# Designing an antibody against a Flavobacteriaceae PH domain-containing protein

A glutamate set among hydrophobic side chains on a β-sheet was the most distinctive residue of this site. The target was a PH domain-containing protein from Flavobacteriaceae, and the binder was an antibody Fv. All structures and binding outcomes here came from computation, not measurement.

Target sequence: MEERKKWLDAVEKFRIDINTIVICPHCEKGNLIVNDVAFDESEINKGGERFIECLTCGKFEIVLYRRPPENWYSKNNTNGLS

Starting design: VH: QVQLQESGPGLVKPSETLSLTCTVSGFSGKIYFDHWVRQAPGKGLEWLGVIYYNGITNYNTPFTSRLTISVDTSKNQFSLKLSSVTAADTAVYYCARYELSIGSHWGQGTLVTVSS VL: EIVLTQSPDFQSVTPKEKVTITCRASQSVDYKLHWYQQKPDQSPKLLIKHADILQSGIPSRFSGSGSGTDFTLTINSLEAEDAATYYCQQFLDSPETFGQGTKLEIK

A model of the two together, with the target as the first chain:
């Protein structure tokens, strides 16, 4: 419950506000960063995976979006295959 | 497209170290997870471990003392070392890469037999 | 460790039939479940990712459904080339685990 719930809470916070600062639920020392990769880079609005990771400890969460949030591809993710 | 190929000795003596290399070729995205999976003859798939694109590793519990997964980025390779092998380690060994959103790619597999 | 239990272990099927394979997880894995096909003497091939997303290049007769603990792989109008062993895999938690496999043979 504790760590998994915190990861799910982080997912929701980023869905609402991509600029939210969230401390890593695992190591509690680093901030989480977000990268979005579409299933099809030519049609990014058809969905993909949001990768949320801590660069300090390397723990992460992968979120599937079939209908991406409004802030999809808005933060430092121009091409997941480059 | 990404392609993976396992290489290494097909015969290893008991108590020695099993060593395999997976060579990755083709274009790949930046976020990926490199796995080793094995399959004993006539049995199902057994996950051994993963090395992430950022270098973090996770190993299946029974293997934590014997297994090392590593990467050589200059050669576009990742490797498996399994120490102190016994006949129970005889299996087909697969390497696989999961590219975020894109999916997985598997090597052909290589049979490793542990025998005197 | 999350245990995945597939059903059935084995099924002999006739071409053109609809085939359903189930995978049950010992605890919720949300949607973090993949399905693989493994033909004799071949490596596994990804069919379905995230429970119900069809992998590029996989025929549309394959589909997946379910979430949480109960998942289904469906093959509509089975073809002879679909004779294989099918595995589910969860990737919610480490260690990642596979189901024991379901072998389909053609009558």

Binder residues are marked HC (heavy chain) or LC (light chain) and numbered sequentially along each chain. Unmarked residues belong to the target.

Initially, that glutamate, E49, formed hydrogen bonds with HC Y98, HC S101 and LC H50. HC I31, HC F33 and HC L100 covered a hydrophobic patch around F51, while the light chain made salt bridges to R4, E61 and R66.

## Around E49

The design with HC S101->W + LC H50->I ranked far lower than the start. The serine had hydrogen-bonded to the target backbone and rested against V37 and F39, while the histidine had bonded to E49. No reliable binding pose emerged. Crowding by tryptophan and the loss of a polar partner for E49 were both plausible causes.

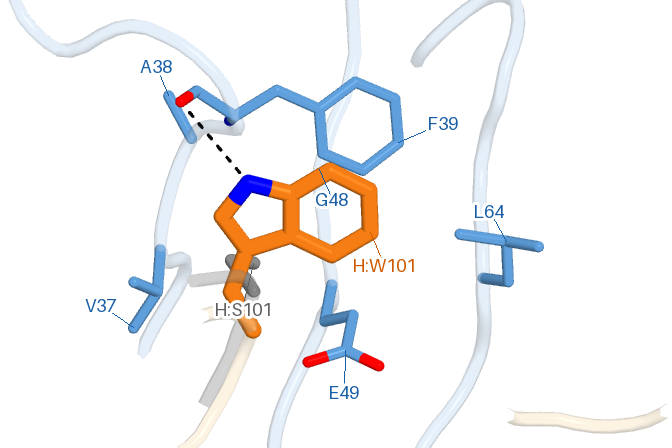
HC S101->W beside V37, F39 and E49, with the old side chain gray, the new one orange and target residues blue. The close-ups each come from a single predicted structure, whose polar contacts are dashed; the text counts only contacts that most of the models share.

HC S101->G left the ranking about unchanged. Glycine gave up the serine's side-chain contacts but kept its backbone hydrogen bond to E49, suggesting that the side chain was dispensable.

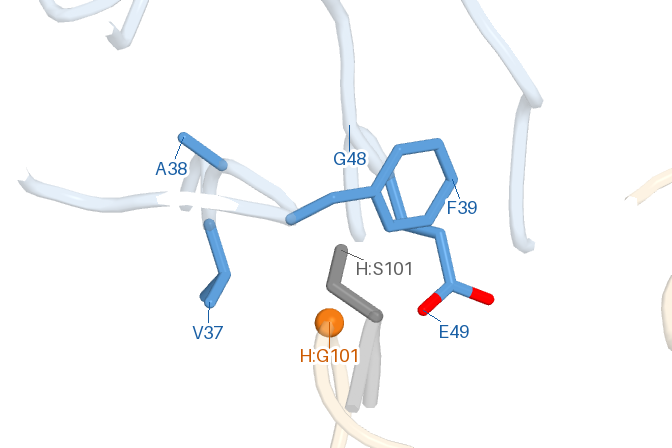
HC S101->G near V37, F39 and E49.

## The sheet face and its rim

LC K32->V + LC K49->M also ranked alongside the start. Valine lost the salt bridge to E61 and the hydrogen bond to the I62 backbone, while methionine lay against F39 as the framework lysine had. Those polar bonds may have been worth little in competition with water.

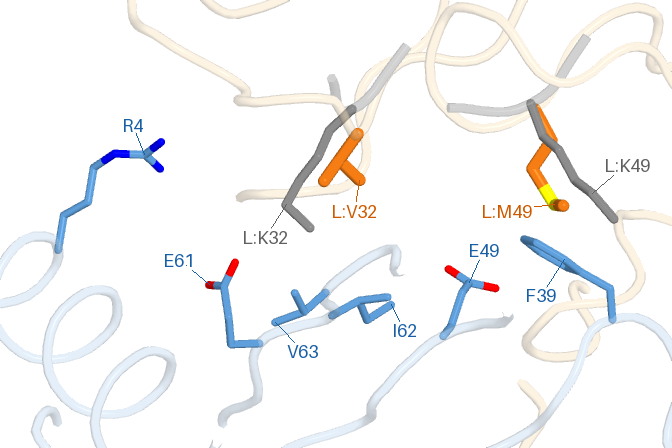
LC K32->V + LC K49->M with F39, E61 and I62.

HC F27->T + HC F33->N was computed to be unfavorable. HC position 27 had no lasting target contact before or after. The HC F33 ring had nestled against F51, F60 and I62, and the small, polar asparagine kept none of this. Lost hydrophobic packing was the likelier cause, although the mutations were not tested separately.

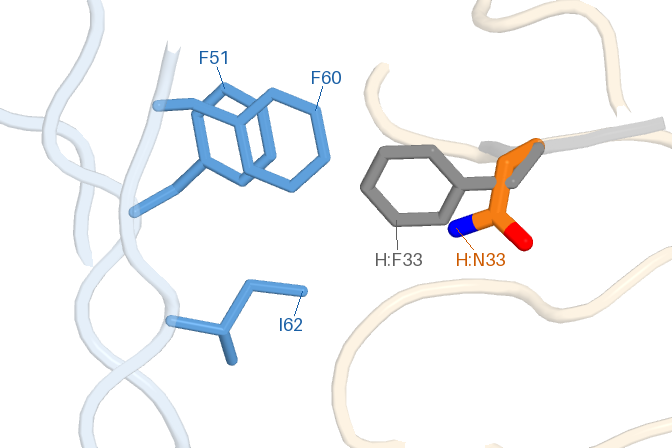
HC F33->N facing F51, F60 and I62.

HC G29->W + LC D52->K made no clear difference. Tryptophan reached E41, while lysine gave up the aspartate's salt bridge and only grazed R66. A gain may have offset a loss, or neither mattered much.

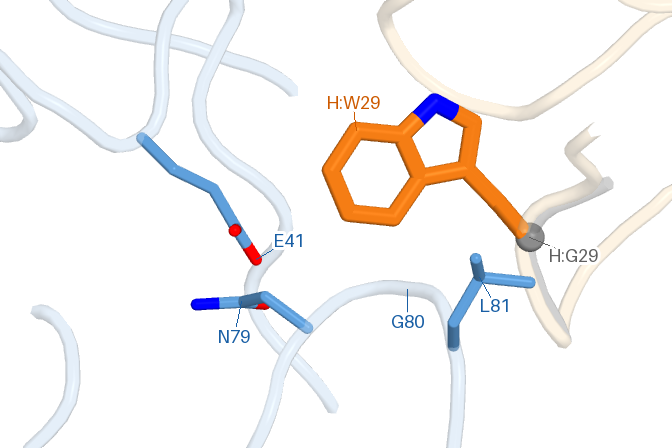
HC G29->W near E41 and L81.

With HC N54->H, the ranking held steady. Asparagine had only brushed E53 and G58, whereas the larger histidine hydrogen-bonded to E53 and leaned on L55. Extra contacts did not guarantee better predicted binding.

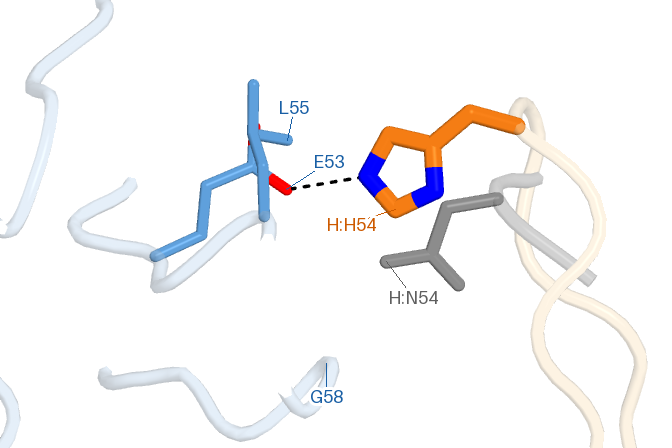
HC N54->H with E53, L55 and G58.

HC K30->G was computed to be about neutral. Neither residue engaged the target consistently, and an added hydrogen bond between HC S101 and E49 brought no evident benefit.

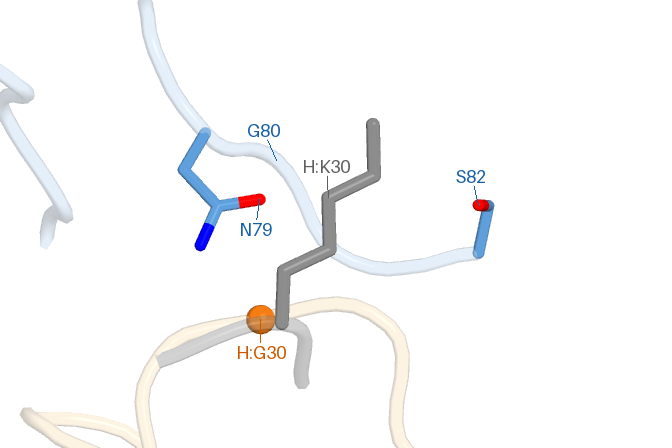
HC K30->G near N79, G80 and S82.

LC K32->I ranked level with the start. The bonds to E61 and I62 disappeared again, and isoleucine scarcely reached L64. Nearby, LC Y31 took over packing against L64 from LC I53, and LC K49 left F39. This single mutation strengthened the inference that LC K32 was replaceable.

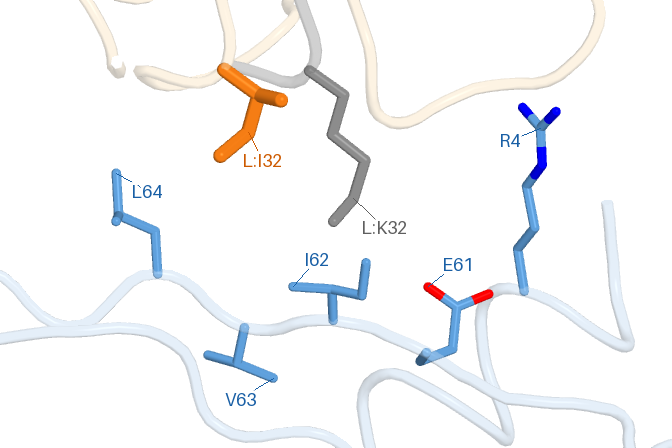
LC K32->I beside E61, I62 and L64.

HC G29->N + HC Y52->F ranked neither higher nor lower. Asparagine made only glancing contact with V37. Phenylalanine preserved the ring's packing against F60, so the tyrosine hydroxyl appeared unnecessary.

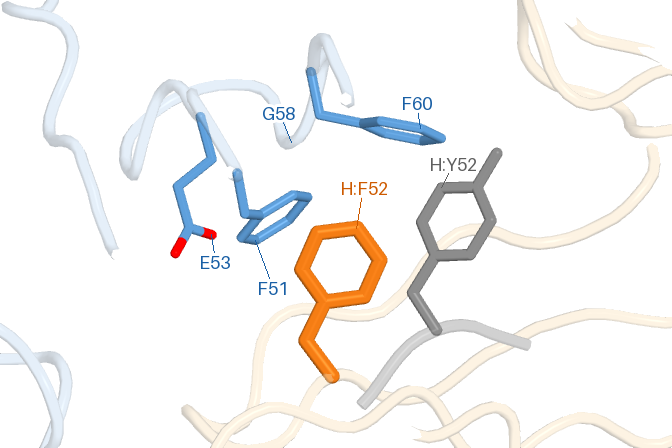
HC Y52->F with F51, E53 and F60.

## CDR-H3 against V37 and F39

HC K30->T + HC S101->F was computed to be strongly unfavorable. The complex could not be modelled with confidence, leaving the new contacts unknown. Because HC K30 had made no stable contact and had tolerated glycine, suspicion fell on phenylalanine. Like tryptophan, it probably overfilled the serine's space beside V37, F39 and E49, though neither aromatic was tried alone.

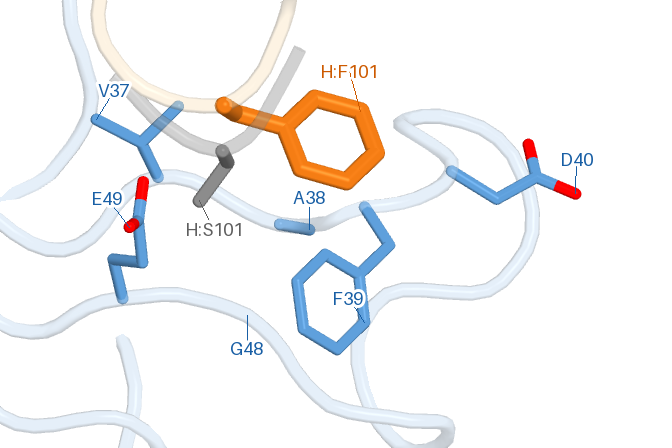
HC S101->F near V37, F39 and E49.

HC S101->A + LC L92->E produced no appreciable change in rank. Alanine lacked the hydroxyl but retained packing against V37 and F39 and the backbone bond to E49, consistent with small residues fitting here. Glutamate turned a marginal contact with R4 into a salt bridge, while LC K32 lost its bond to I62. The start remained the best design so far.

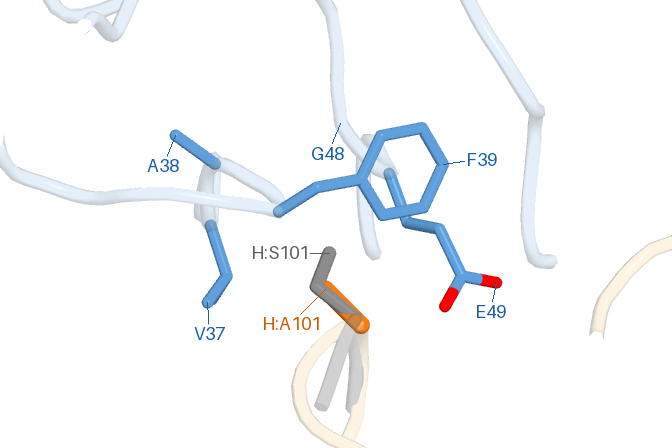
HC S101->A near V37, F39 and E49.

## CDR-H3 and the charged periphery

HC I56->R + HC I102->R ranked higher and became the best design so far. In CDR-H2, arginine kept the isoleucine's contact with G58, hydrogen-bonded to the C57 backbone and lay along K59 despite their like charges. In CDR-H3, an isoleucine that had hardly met A38 and F39 gave way to a salt bridge with E41. Long, polar side chains plausibly suited these target loops, but the gain could not be assigned to either mutation. Elsewhere, HC K30 met L81 and LC K49 lost contact with F39.

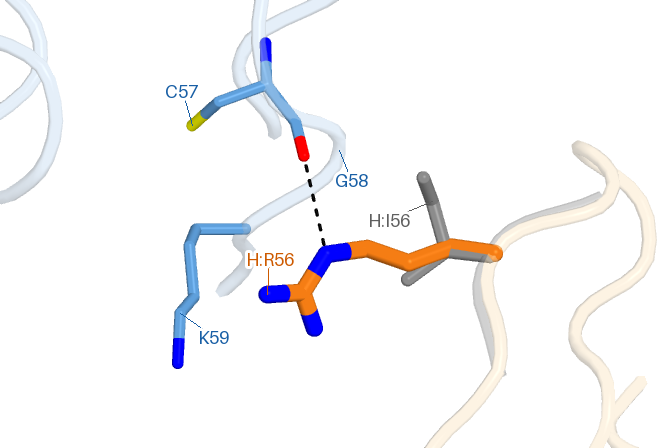
HC I56->R beside C57, G58 and K59.

Added to this design, HC S101->G ranked about the same and was not kept. Again, only the backbone bond to E49 survived at that position. New packing, of HC Y53 against E53 and of LC K49 and LC I53 against F39, may have compensated.

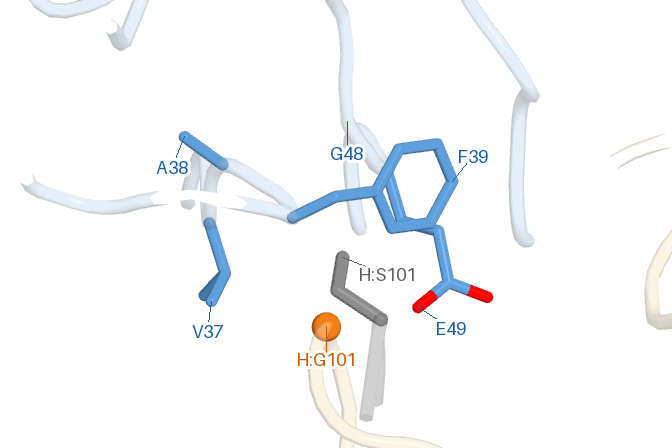
HC S101->G with V37, A38, F39 and E49.

HC S101->G + LC D30->E was computed to be favorable relative to the double-arginine design, and both mutations were carried forward. Glycine retained the backbone bond to E49, and glutamate bridged to R4, on a target helix, as aspartate had. Since glycine alone had been neutral, the gain seemed to need the glutamate, by itself or in combination. Its extra methylene may have eased the salt bridge's geometry, but the contacts did not settle this. Among other shifts, HC N54 bonded to the G58 backbone and LC I53 lost contact with R66.

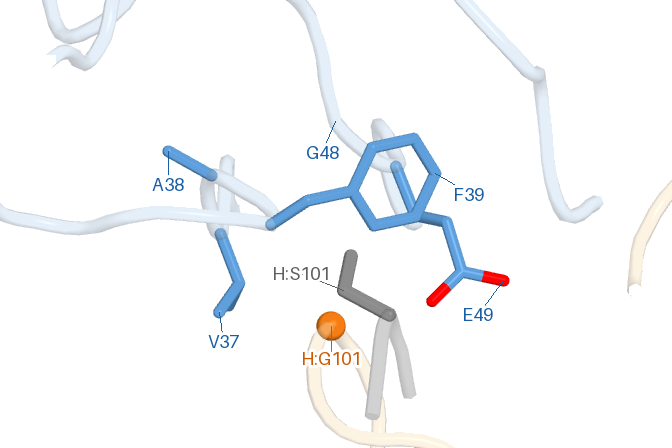
HC S101->G with V37, F39, G48 and E49.

## CDR-L2 against F39, L64 and R66

LC I53->T ranked higher than the best design so far and was kept. Isoleucine had contacted F39 and L64; threonine held both and also packed against R66. LC K49 gained contact with L64, while packing was lost between HC Y53 and E53 and between LC H50 and E49. A smaller, more polar β-branched residue may have better suited this border between hydrophobic and charged surface.

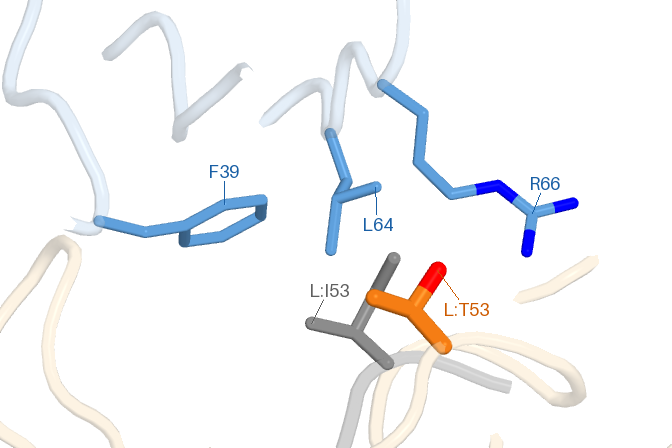
LC I53->T beside F39, L64 and R66.

## The whole interface

The overall best design carried HC I56->R + HC S101->G + HC I102->R + LC D30->E + LC I53->T and ranked far higher than the start. In its confidently predicted interface, HC R56 bonded to the backbone of G58 rather than C57, and the salt bridge from HC R102 to E41 was no longer evident.

Final design: VH: QVQLQESGPGLVKPSETLSLTCTVSGFSGKIYFDHWVRQAPGKGLEWLGVIYYNGRTNYNTPFTSRLTISVDTSKNQFSLKLSSVTAADTAVYYCARYELGRGSHWGQGTLVTVSS VL: EIVLTQSPDFQSVTPKEKVTITCRASQSVEYKLHWYQQKPDQSPKLLIKHADTLQSGIPSRFSGSGSGTDFTLTINSLEAEDAATYYCQQFLDSPETFGQGTKLEIK

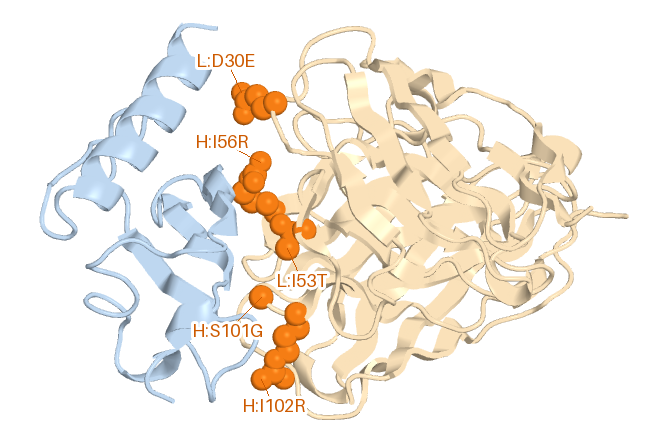
The final complex, with the target pale blue, the binder pale orange and mutated side chains as orange spheres.

The predictions favored a hydrophobic core, with HC I31, HC F33, HC L100 and aromatic rings at HC positions 52 and 53 covering V37, F51, F60 and I62. E49 kept hydrogen-bond partners in HC Y98, LC H50 and the backbone of HC position 101, where glycine, alanine or serine fitted. Several core residues were never varied, so their importance was inferred from contacts alone.

Around that core, the predictions favored arginines together at HC positions 56 and 102, glutamate at LC position 30 alongside HC G101, and threonine at LC position 53. Simply adding peripheral contacts often changed nothing. The changes to avoid, each judged from paired mutations, were a bulky aromatic at HC position 101 and a small polar replacement for the ring of HC F33.